# Editing a minibinder against a peptidase M1 C-terminal domain

Our target is the peptidase M1 alanyl aminopeptidase C-terminal domain-containing protein from Pseudomonadota.

Target sequence: MGTPNRIHAVSGGLAANPVNTWSFGVDHFIELAAYLDEKNPILGSRLLQVLSRWYTLAEPQRSQVQQALKALQPKVKSKNVAETLNSLLSI

Starting binder: SEKERLIRLIGRALDRNERRIDRLERLEAQGASRREIRRAAIAVAESAQEIKSLSRRLIAVVEEEEANN

Here is the predicted structure of the unmutated complex.
């Protein structure tokens, strides 16, 4: 129950909360995961785990991340990235 | 190559991010002070920003290579 907002900045010491930082990087994370699917699928799978709590994001970021993950599915060829991606989308 | 170097750096940054998340979760489970939890959350955010920065650099390198084909 203490599922912390570990991706959230707690204090005013940061210019933006972790959600904003995370959301600005989502397109890059997705692009990088697609690149690593071919070159280093284990690392690509690990990169996608950074998005493991995407369902806790507020809208519109939640829907944007979900759509990006769904758009990635048909492009993925490795078992590693595919399994992680499927797990993320199964809630 | 620069791509390979960036991939290694991203792997190390992911290791740091994972350890910092684990530490944050342990502190929360232990009922640590607000100050300790805040410091740990900042550390997580810093490592996430590092991964983002490295990812942008790698994508730029890949895009540059594709443009030169």
């Amino acid at each position: 129950m203490g599922t912390p907002n570990r991706i959230h900045a707690v204090s005013g010491g940061l210019a933006a909360n972790p959600v904003n930082t995370w959301s600005f990087g989502v397109d890059h994370f997705i692009e990088l995961a697609a690149y690593l699917d071919e070159k280093n699928p284990i690392l690509g799978s690990r990169l996608l785990q950074v998005l493991s709590r995407w369902y806790t994001l507020a809208e519109p970021q939640r829907s944007q991340v979900q759509q990006a993950l769904k758009a990635l599915q048909p492009k993925v060829k490795s078992k590693n990235v595919a399994e992680t991606l499927n797990s993320l989308l199964s809630i | 190559s620069e791509k390979e170097r960036l991939i290694r750096l991203i792997g190390r940054a992911l290791d740091r991010n994972e350890r910092r998340i684990d530490r944050l979760e342990r502190l929360e489970a232990q009922g640590a002070s607000r100050r300790e939890i805040r410091r740990a959350a900042i550390a997580v955010a810093e490592s996430a920003q590092e991964i983002k920065s490295l990812s942008r650099r790698l994508i730029a390198v890949v895009e540059e290579e594709e443009a030169n084909n």

Every structure and outcome you'll meet here is computed, and none has been confirmed by experiment.

## 1. K3M + L14F + K52H

Our first template is the starting binder. Its Leu14 rests against the target's Leu43, Arg46 and Leu47, its Lys52 against target Gly25, and its Lys3 grazes target Tyr35.

Evaluated together, these edits are predicted to hurt binding. The mutant cannot be placed reliably on the target. A phenylalanine ring may crowd the site at 14, but any of the edits could be responsible.

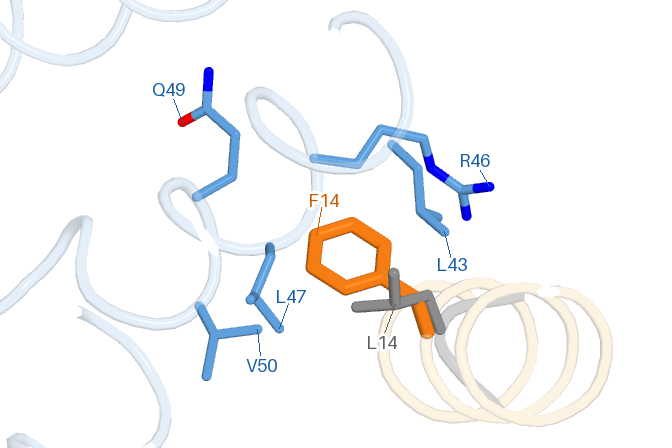
L14F, laid onto the earlier pose near target Leu43, Arg46 and Leu47, with the old side chain gray, the new one orange and target residues blue. These views use one predicted model apiece and draw its polar contacts as dashes; the text follows the consensus of the predictions, so the two can differ.

## 2. I10K + I21V

In the binder's first helix, Ile10 brushes the target's Leu32 and Leu43, while Ile21 has no lasting contact.

I'd call this pair a heavy loser for predicted binding. No trustworthy arrangement emerges. I suspect the lysine, since it brings a charge beside oily target side chains.

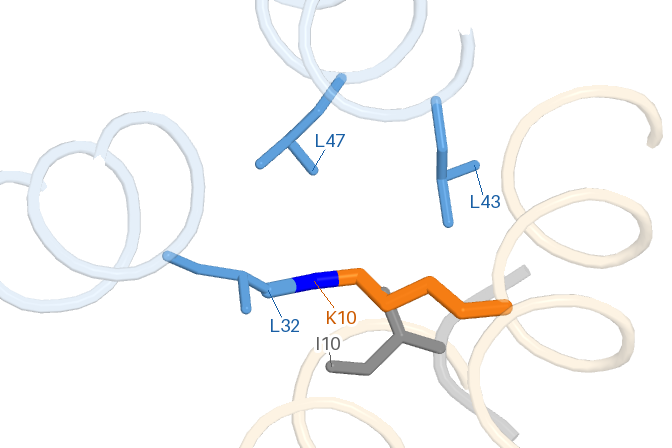
I10K beside target Leu32, Leu43 and Leu47.

## 3. E25K + L58S

Binder Glu25 has no regular partner, and Leu58, in the second helix, leans on target Leu32.

Built from the template, this mutant is predicted to be the weaker binder. Its position is again uncertain. A small, polar serine probably covers Leu32 poorly, though the charge reversal may matter too.

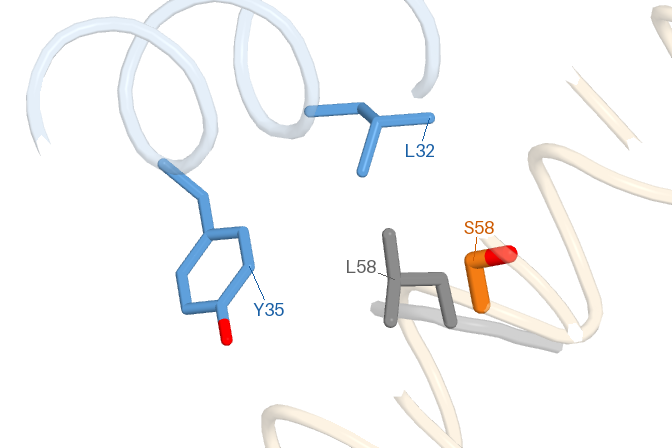
L58S with target Leu32 and Tyr35.

## 4. L24D + I42T + I51F

Of these binder residues, only Ile51 steadily touches the target, at Phe29.

We make the changes, and the computed outcome for binding is essentially no change. Phe51 keeps target Phe29 and reaches Leu47, while the other new residues stay out of contact. The binder moves, gaining at target Asn40 and Phe24 but losing at Leu43 and Glu31, and these may cancel. We keep the template.

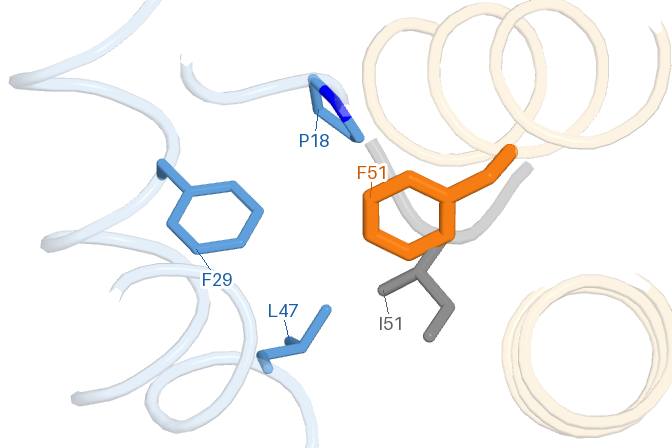
I51F among target Pro18, Phe29 and Leu47.

## 5. G11N + I51R + V62P

Binder Gly11 skims the target's Leu43 and Arg46, Ile51 meets target Phe29, and Val62 meets target Tyr35.

When we examine this set, modelled binding is largely unaffected. The binder repositions, with Asn11 hydrogen-bonding to Arg46, Arg51 turning to target Leu47, and Pro62 letting go of Tyr35. Binder Lys3 now bonds to that tyrosine, so new polar contacts may offset lost packing. The template stays.

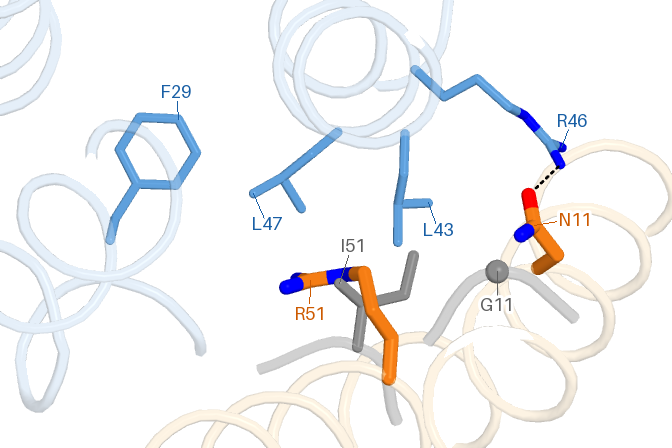
I51R and G11N with target Phe29, Leu43, Arg46 and Leu47.

## 6. D15T + I59L

Binder Asp15 forms a salt bridge with target Arg46. Binder Ile59 lies across the target's His28, Glu31 and Leu32.

Once these edits are in the sequence, predicted affinity is far higher, and this becomes our template. Thr15 hydrogen-bonds to Arg46, as does the backbone of binder Gly11. Leu59 keeps His28 and Glu31, and binder Leu24 picks up target Arg53. Perhaps the helices seat better, though we can't divide the credit between the edits.

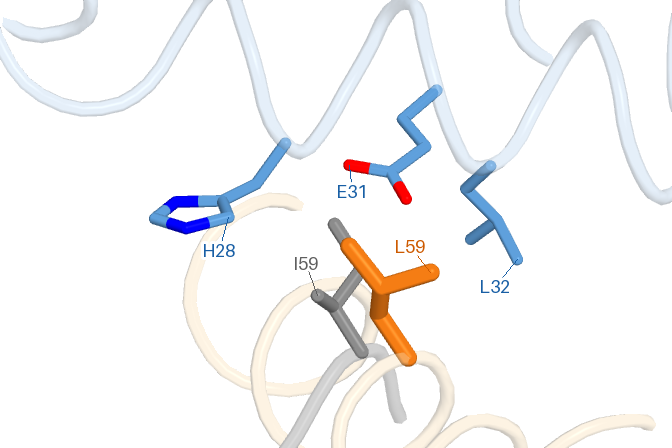
I59L against target His28, Glu31 and Leu32.

## 7. I21T + V62I

Binder Ile21 now glances off the target's Gln49 and Ser52, and binder Val62 sits on target Tyr35.

In the computed evaluation, this pair neither helps nor hurts binding appreciably. The threonine lightly touches target Ser52 and Arg53, and Ile62 still covers Tyr35. Both preserve a branched shape, which may be why so little happens. We carry neither forward.

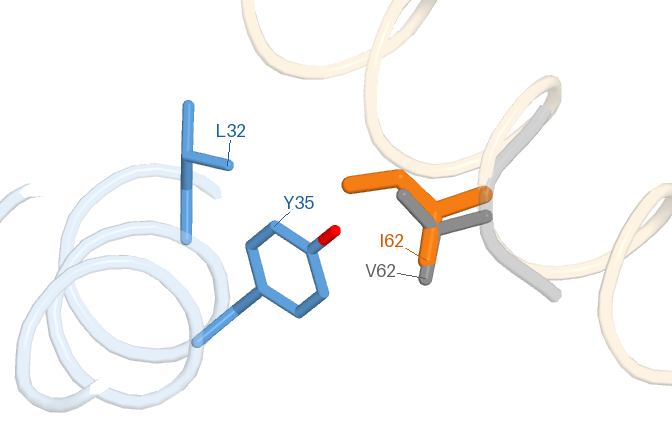
V62I beside target Leu32 and Tyr35.

## 8. L14F + A48V + R56T

Binder Leu14 contacts the target's Leu43, Arg46 and Leu47. Binder Ala48 nestles against target Trp22, and Arg56 grazes target Phe24 and His28.

Going by the prediction, I'd call these edits a big loser for binding. The mutant has no dependable placement. Enlarging both 14 and 48 could hold the helices off the surface, but that is conjecture.

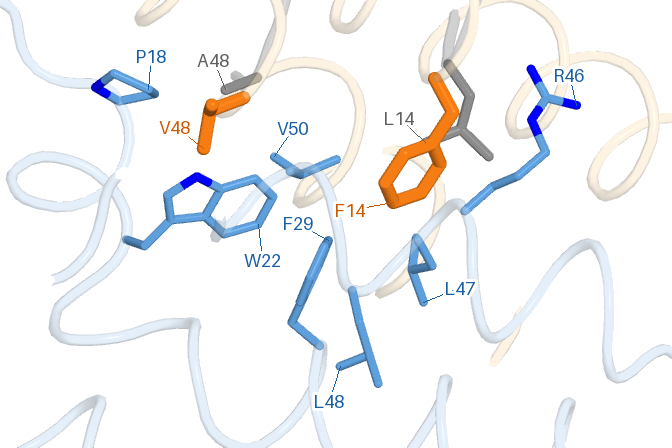
L14F and A48V, laid onto the earlier pose near target Trp22, Phe29, Arg46 and Leu47.

## 9. N17M + I51L

Binder Asn17 just reaches target Val50, while binder Ile51 contacts both Val50 and Phe29.

Made from the template, this mutant is the weaker binder in the model. Met17 settles on Val50, but Leu51 abandons its partners for target Leu47. The binder shifts, losing hydrogen bonds from Gly11 and Lys52 and its contact with target Arg53 through Leu24. Those losses plausibly outweigh the methionine's packing.

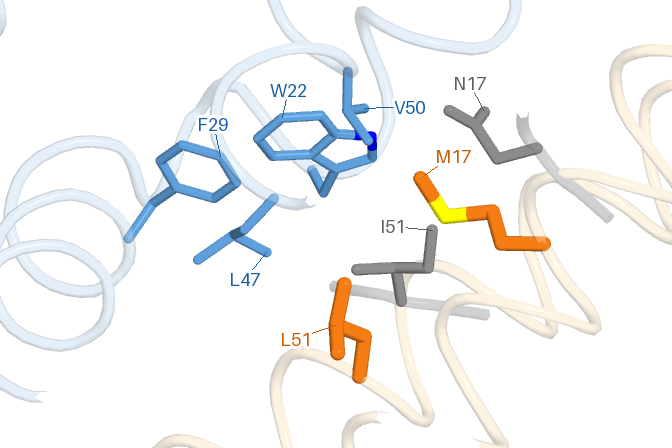
I51L and N17M with target Trp22, Phe29, Leu47 and Val50.

## 10. V44A + L58K

Binder Val44 makes no consistent contact, and binder Leu58 covers target Leu32.

With these changes, the predicted outcome for binding is a steep decline. Ala44 stays clear of the target, Lys58 still lies on Leu32, and binder Ser55 joins it. The contacts alone don't explain the drop. A charge on this hydrophobic patch may be costly, consistent with the earlier serine mutant.

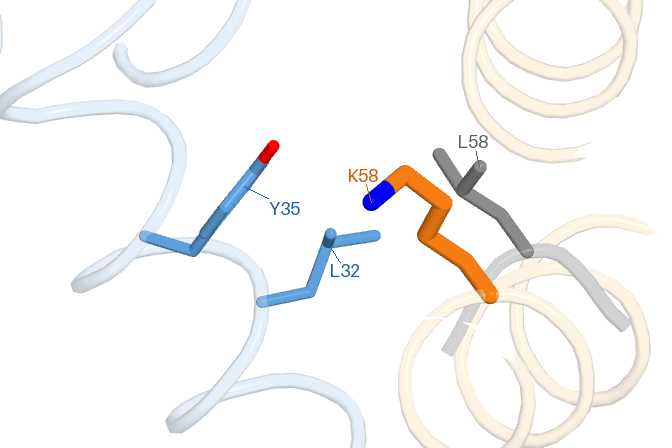
L58K next to target Leu32 and Tyr35.

## 11. R34I + V44F + L59E

Binder Arg34 and Val44 have no stable partners, while Leu59 rests on the target's His28 and Glu31.

Here modelled binding is greatly diminished. Glu59 hydrogen-bonds to His28 but puts its negative charge near Glu31, a likely repulsion. Ile34 stays out of contact and Phe44 only brushes target Val50. The binder also moves, breaking the bond from its Lys52 to the backbone of target Thr21.

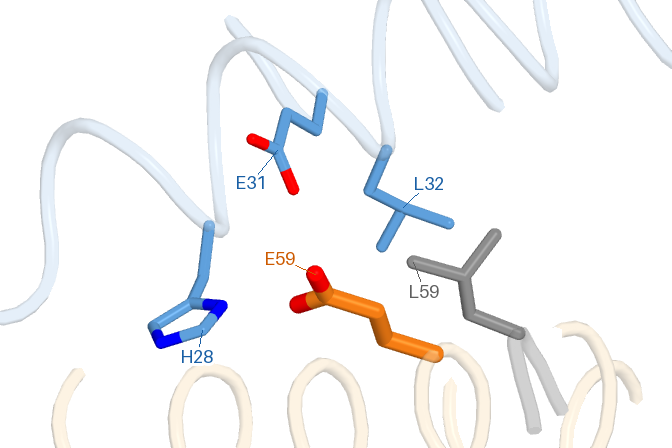
L59E facing target His28, Glu31 and Leu32.

## 12. I7L + R34L

Binder Ile7 lightly touches target Leu43, and Arg34 has no steady partner.

With both edits in place, expected affinity is about unchanged. Leu7 skims the target's Leu36 and Leu43, and Leu34 finds nothing to hold. These positions seem peripheral, and we keep the template.

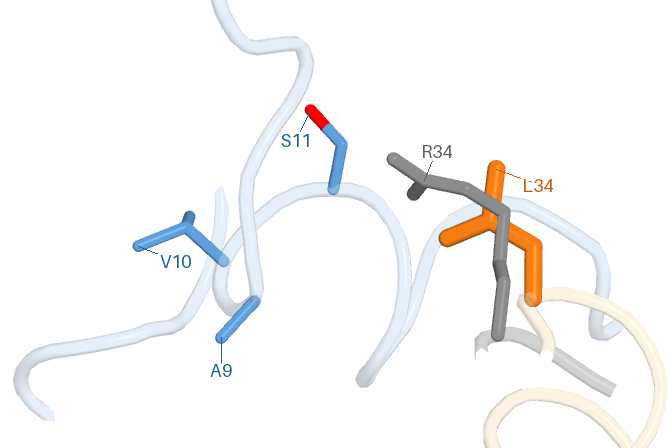
R34L with target Ala9, Val10 and Ser11.

## 13. Q49M + L59I

Binder Gln49 grazes target Thr21, and binder Leu59 lies on the target's His28 and Glu31.

Evaluated for binding, the pair is predicted to hurt badly. Ile59 trades His28 for target Leu32, Met49 brushes target Trp22, and the displaced binder loses its Lys52 hydrogen bond. Restoring the original isoleucine supports the idea that leucine's shape fits better, although Q49M clouds the comparison.

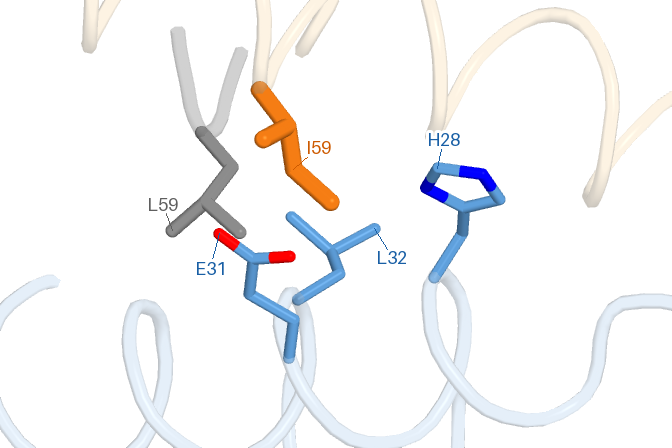
L59I with target His28, Glu31 and Leu32.

## 14. R38L + I51F + K52I

Binder Arg38 is unengaged, and Ile51 meets the target's Phe29 and Val50. Binder Lys52 lies on target Gly25 and hydrogen-bonds to the backbone of target Thr21.

I'd call this a major loser for computed binding. Phe51 moves to target Leu47, Ile52 meets target Asn20 and Phe24, and Leu38 stays free. Binder Leu24 and Glu25 both lose target Arg53. Since I51F appeared in a neutral mutant earlier, I suspect the combination and its altered seating.

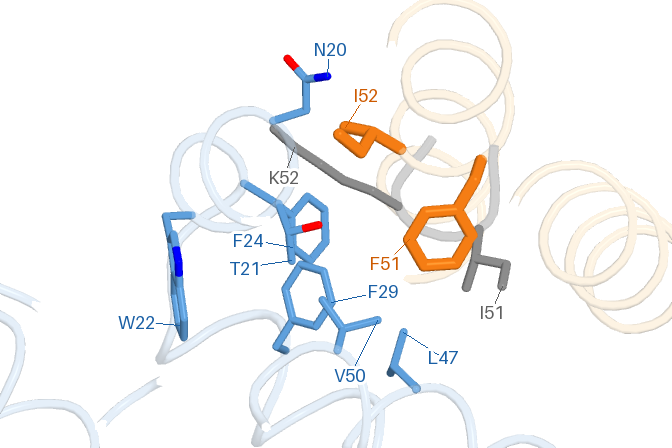
K52I and I51F with target Asn20, Thr21, Phe24, Phe29, Leu47 and Val50.

## 15. L14F + L24Y + K52G

Binder Leu14 touches the target's Leu43, Arg46 and Leu47, Leu24 touches target Arg53, and Lys52 holds target Thr21 and Gly25.

This mutant of the template is predicted to be much the weaker binder. Phe14 adds target Val50, but Tyr24 disengages and Gly52 only skims target Phe24. The binder shifts, losing hydrogen bonds to Arg46 and the salt bridge to Arg53. The ring may pry the first helix out of position, and glycine may loosen the second.

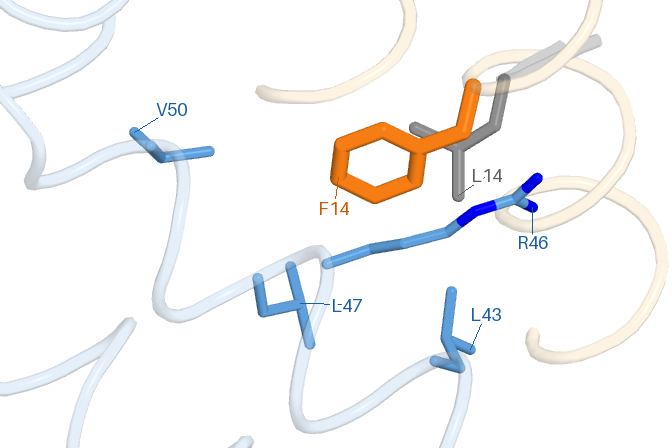
L14F near target Leu43, Arg46, Leu47 and Val50, with the old binder laid onto the new pose.

## 16. A41S + K52S + V62I

Binder Ala41 grazes the target's Gly13 and Ala16, Lys52 engages target Thr21 and Gly25, and Val62 meets target Tyr35.

We make these changes, and the predicted outcome is an improvement, giving us a new template. Ser41 contacts target Val19, Ser52 fits against target Phe24 and Phe29, and Ile62 keeps Tyr35. The binder resettles, with Arg38 reaching target Ala16 and the backbone of target Asn17, and Ala48 exchanging target Trp22 for Phe24.

V62I was in a neutral mutant before, so I lean toward the serines, which may let the target's loop lie closer.

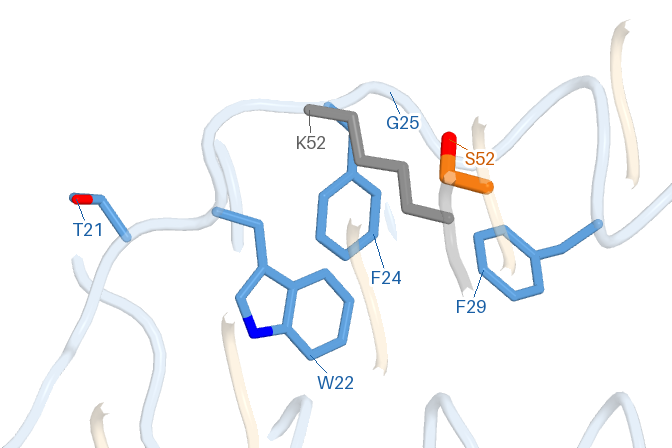
K52S among target Thr21, Trp22, Phe24, Gly25 and Phe29.

## 17. E25K + A48L

Binder Glu25 just touches target Arg53, and binder Ala48 sits against target Phe24.

On examination, predicted binding is sharply diminished. Leu48 reaches Phe24 and target Val50, but Lys25 has no partner. The binder moves, its Asn17 leaving Val50 and its Leu24 and Glu28 leaving Arg53. Leucine may act as a wedge, and lysine may repel the arginine.

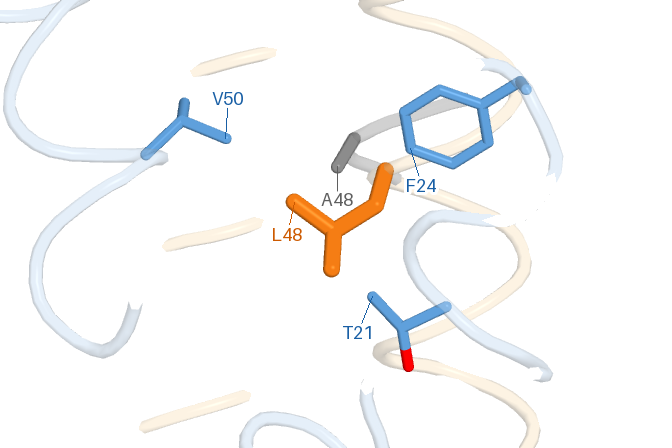
A48L with target Thr21, Phe24 and Val50.

## 18. L24N + L59M

Binder Leu24 leans on target Arg53, and Leu59 now spans the target's His28, Glu31 and Leu32.

Once these edits are in, modelled affinity is far lower. Met59 keeps the same partners, but Asn24 loses Arg53, and the shifted binder's Arg38 releases the target loop. Aspartate at 24 was tolerated before the Arg53 contact existed, so losing that contact is a plausible cause, though methionine may contribute.

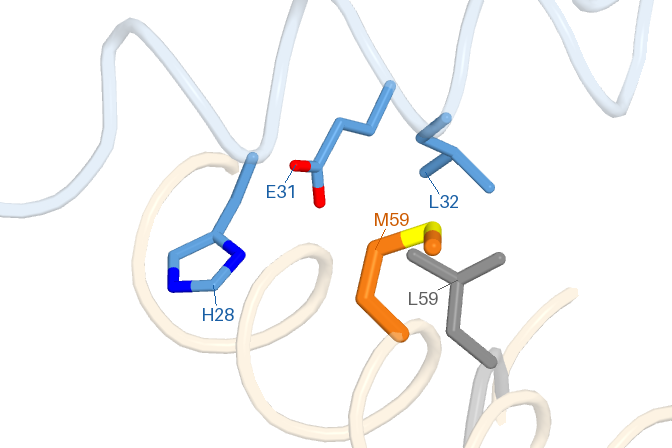
L59M across target His28, Glu31 and Leu32.

## What this target wants

The best design is mutant 16, carrying D15T + A41S + K52S + I59L + V62I. It has a confidently modelled interface and is predicted to bind far better than the start.

Final sequence: SEKERLIRLIGRALTRNERRIDRLERLEAQGASRREIRRASIAVAESAQEISSLSRRLLAVIEEEEANN

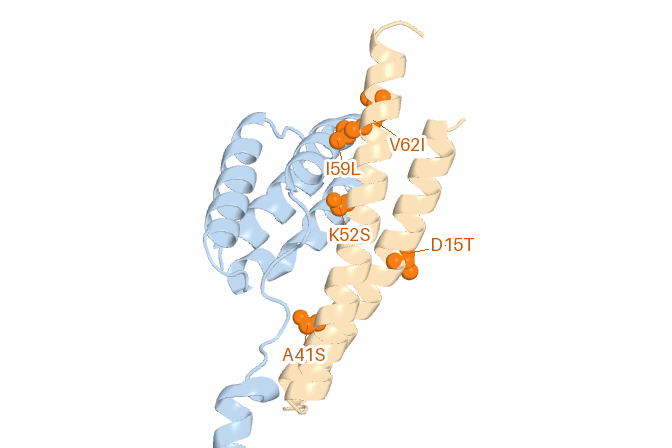
The whole final complex, with the target pale blue, the binder pale orange and side chains that differ from the start as orange spheres.

Because edits always came in groups, our lessons about single positions are inferences. On the binder's first helix, the predictions favor holding both target arginines. Target Arg46 takes Leu14 for packing, Thr15 and the Gly11 backbone for hydrogen bonds, and Glu18 for a salt bridge. Target Arg53 takes the binder's Leu24 and Glu28.

On the second helix, they favor small side chains at 41, 48 and 52, against the target's Val19, Phe24 and Phe29, with binder Arg38 bonding to the loop backbone. They also favor aliphatic residues farther along: Ile51 on target Phe29 and Val50, Leu58 on target Leu32, Leu59 across target His28, Glu31 and Leu32, and valine or isoleucine at 62 on target Tyr35.

The predictions disfavor mutants with phenylalanine at binder position 14, extra bulk at 48, lysine at 10 or 25, polar residues at 58, or anything tried in place of Leu59, where an acid would face target Glu31. Above all, they favor keeping both helices seated, since an added local contact seldom makes up for a loosened hold on the target's arginines or loop.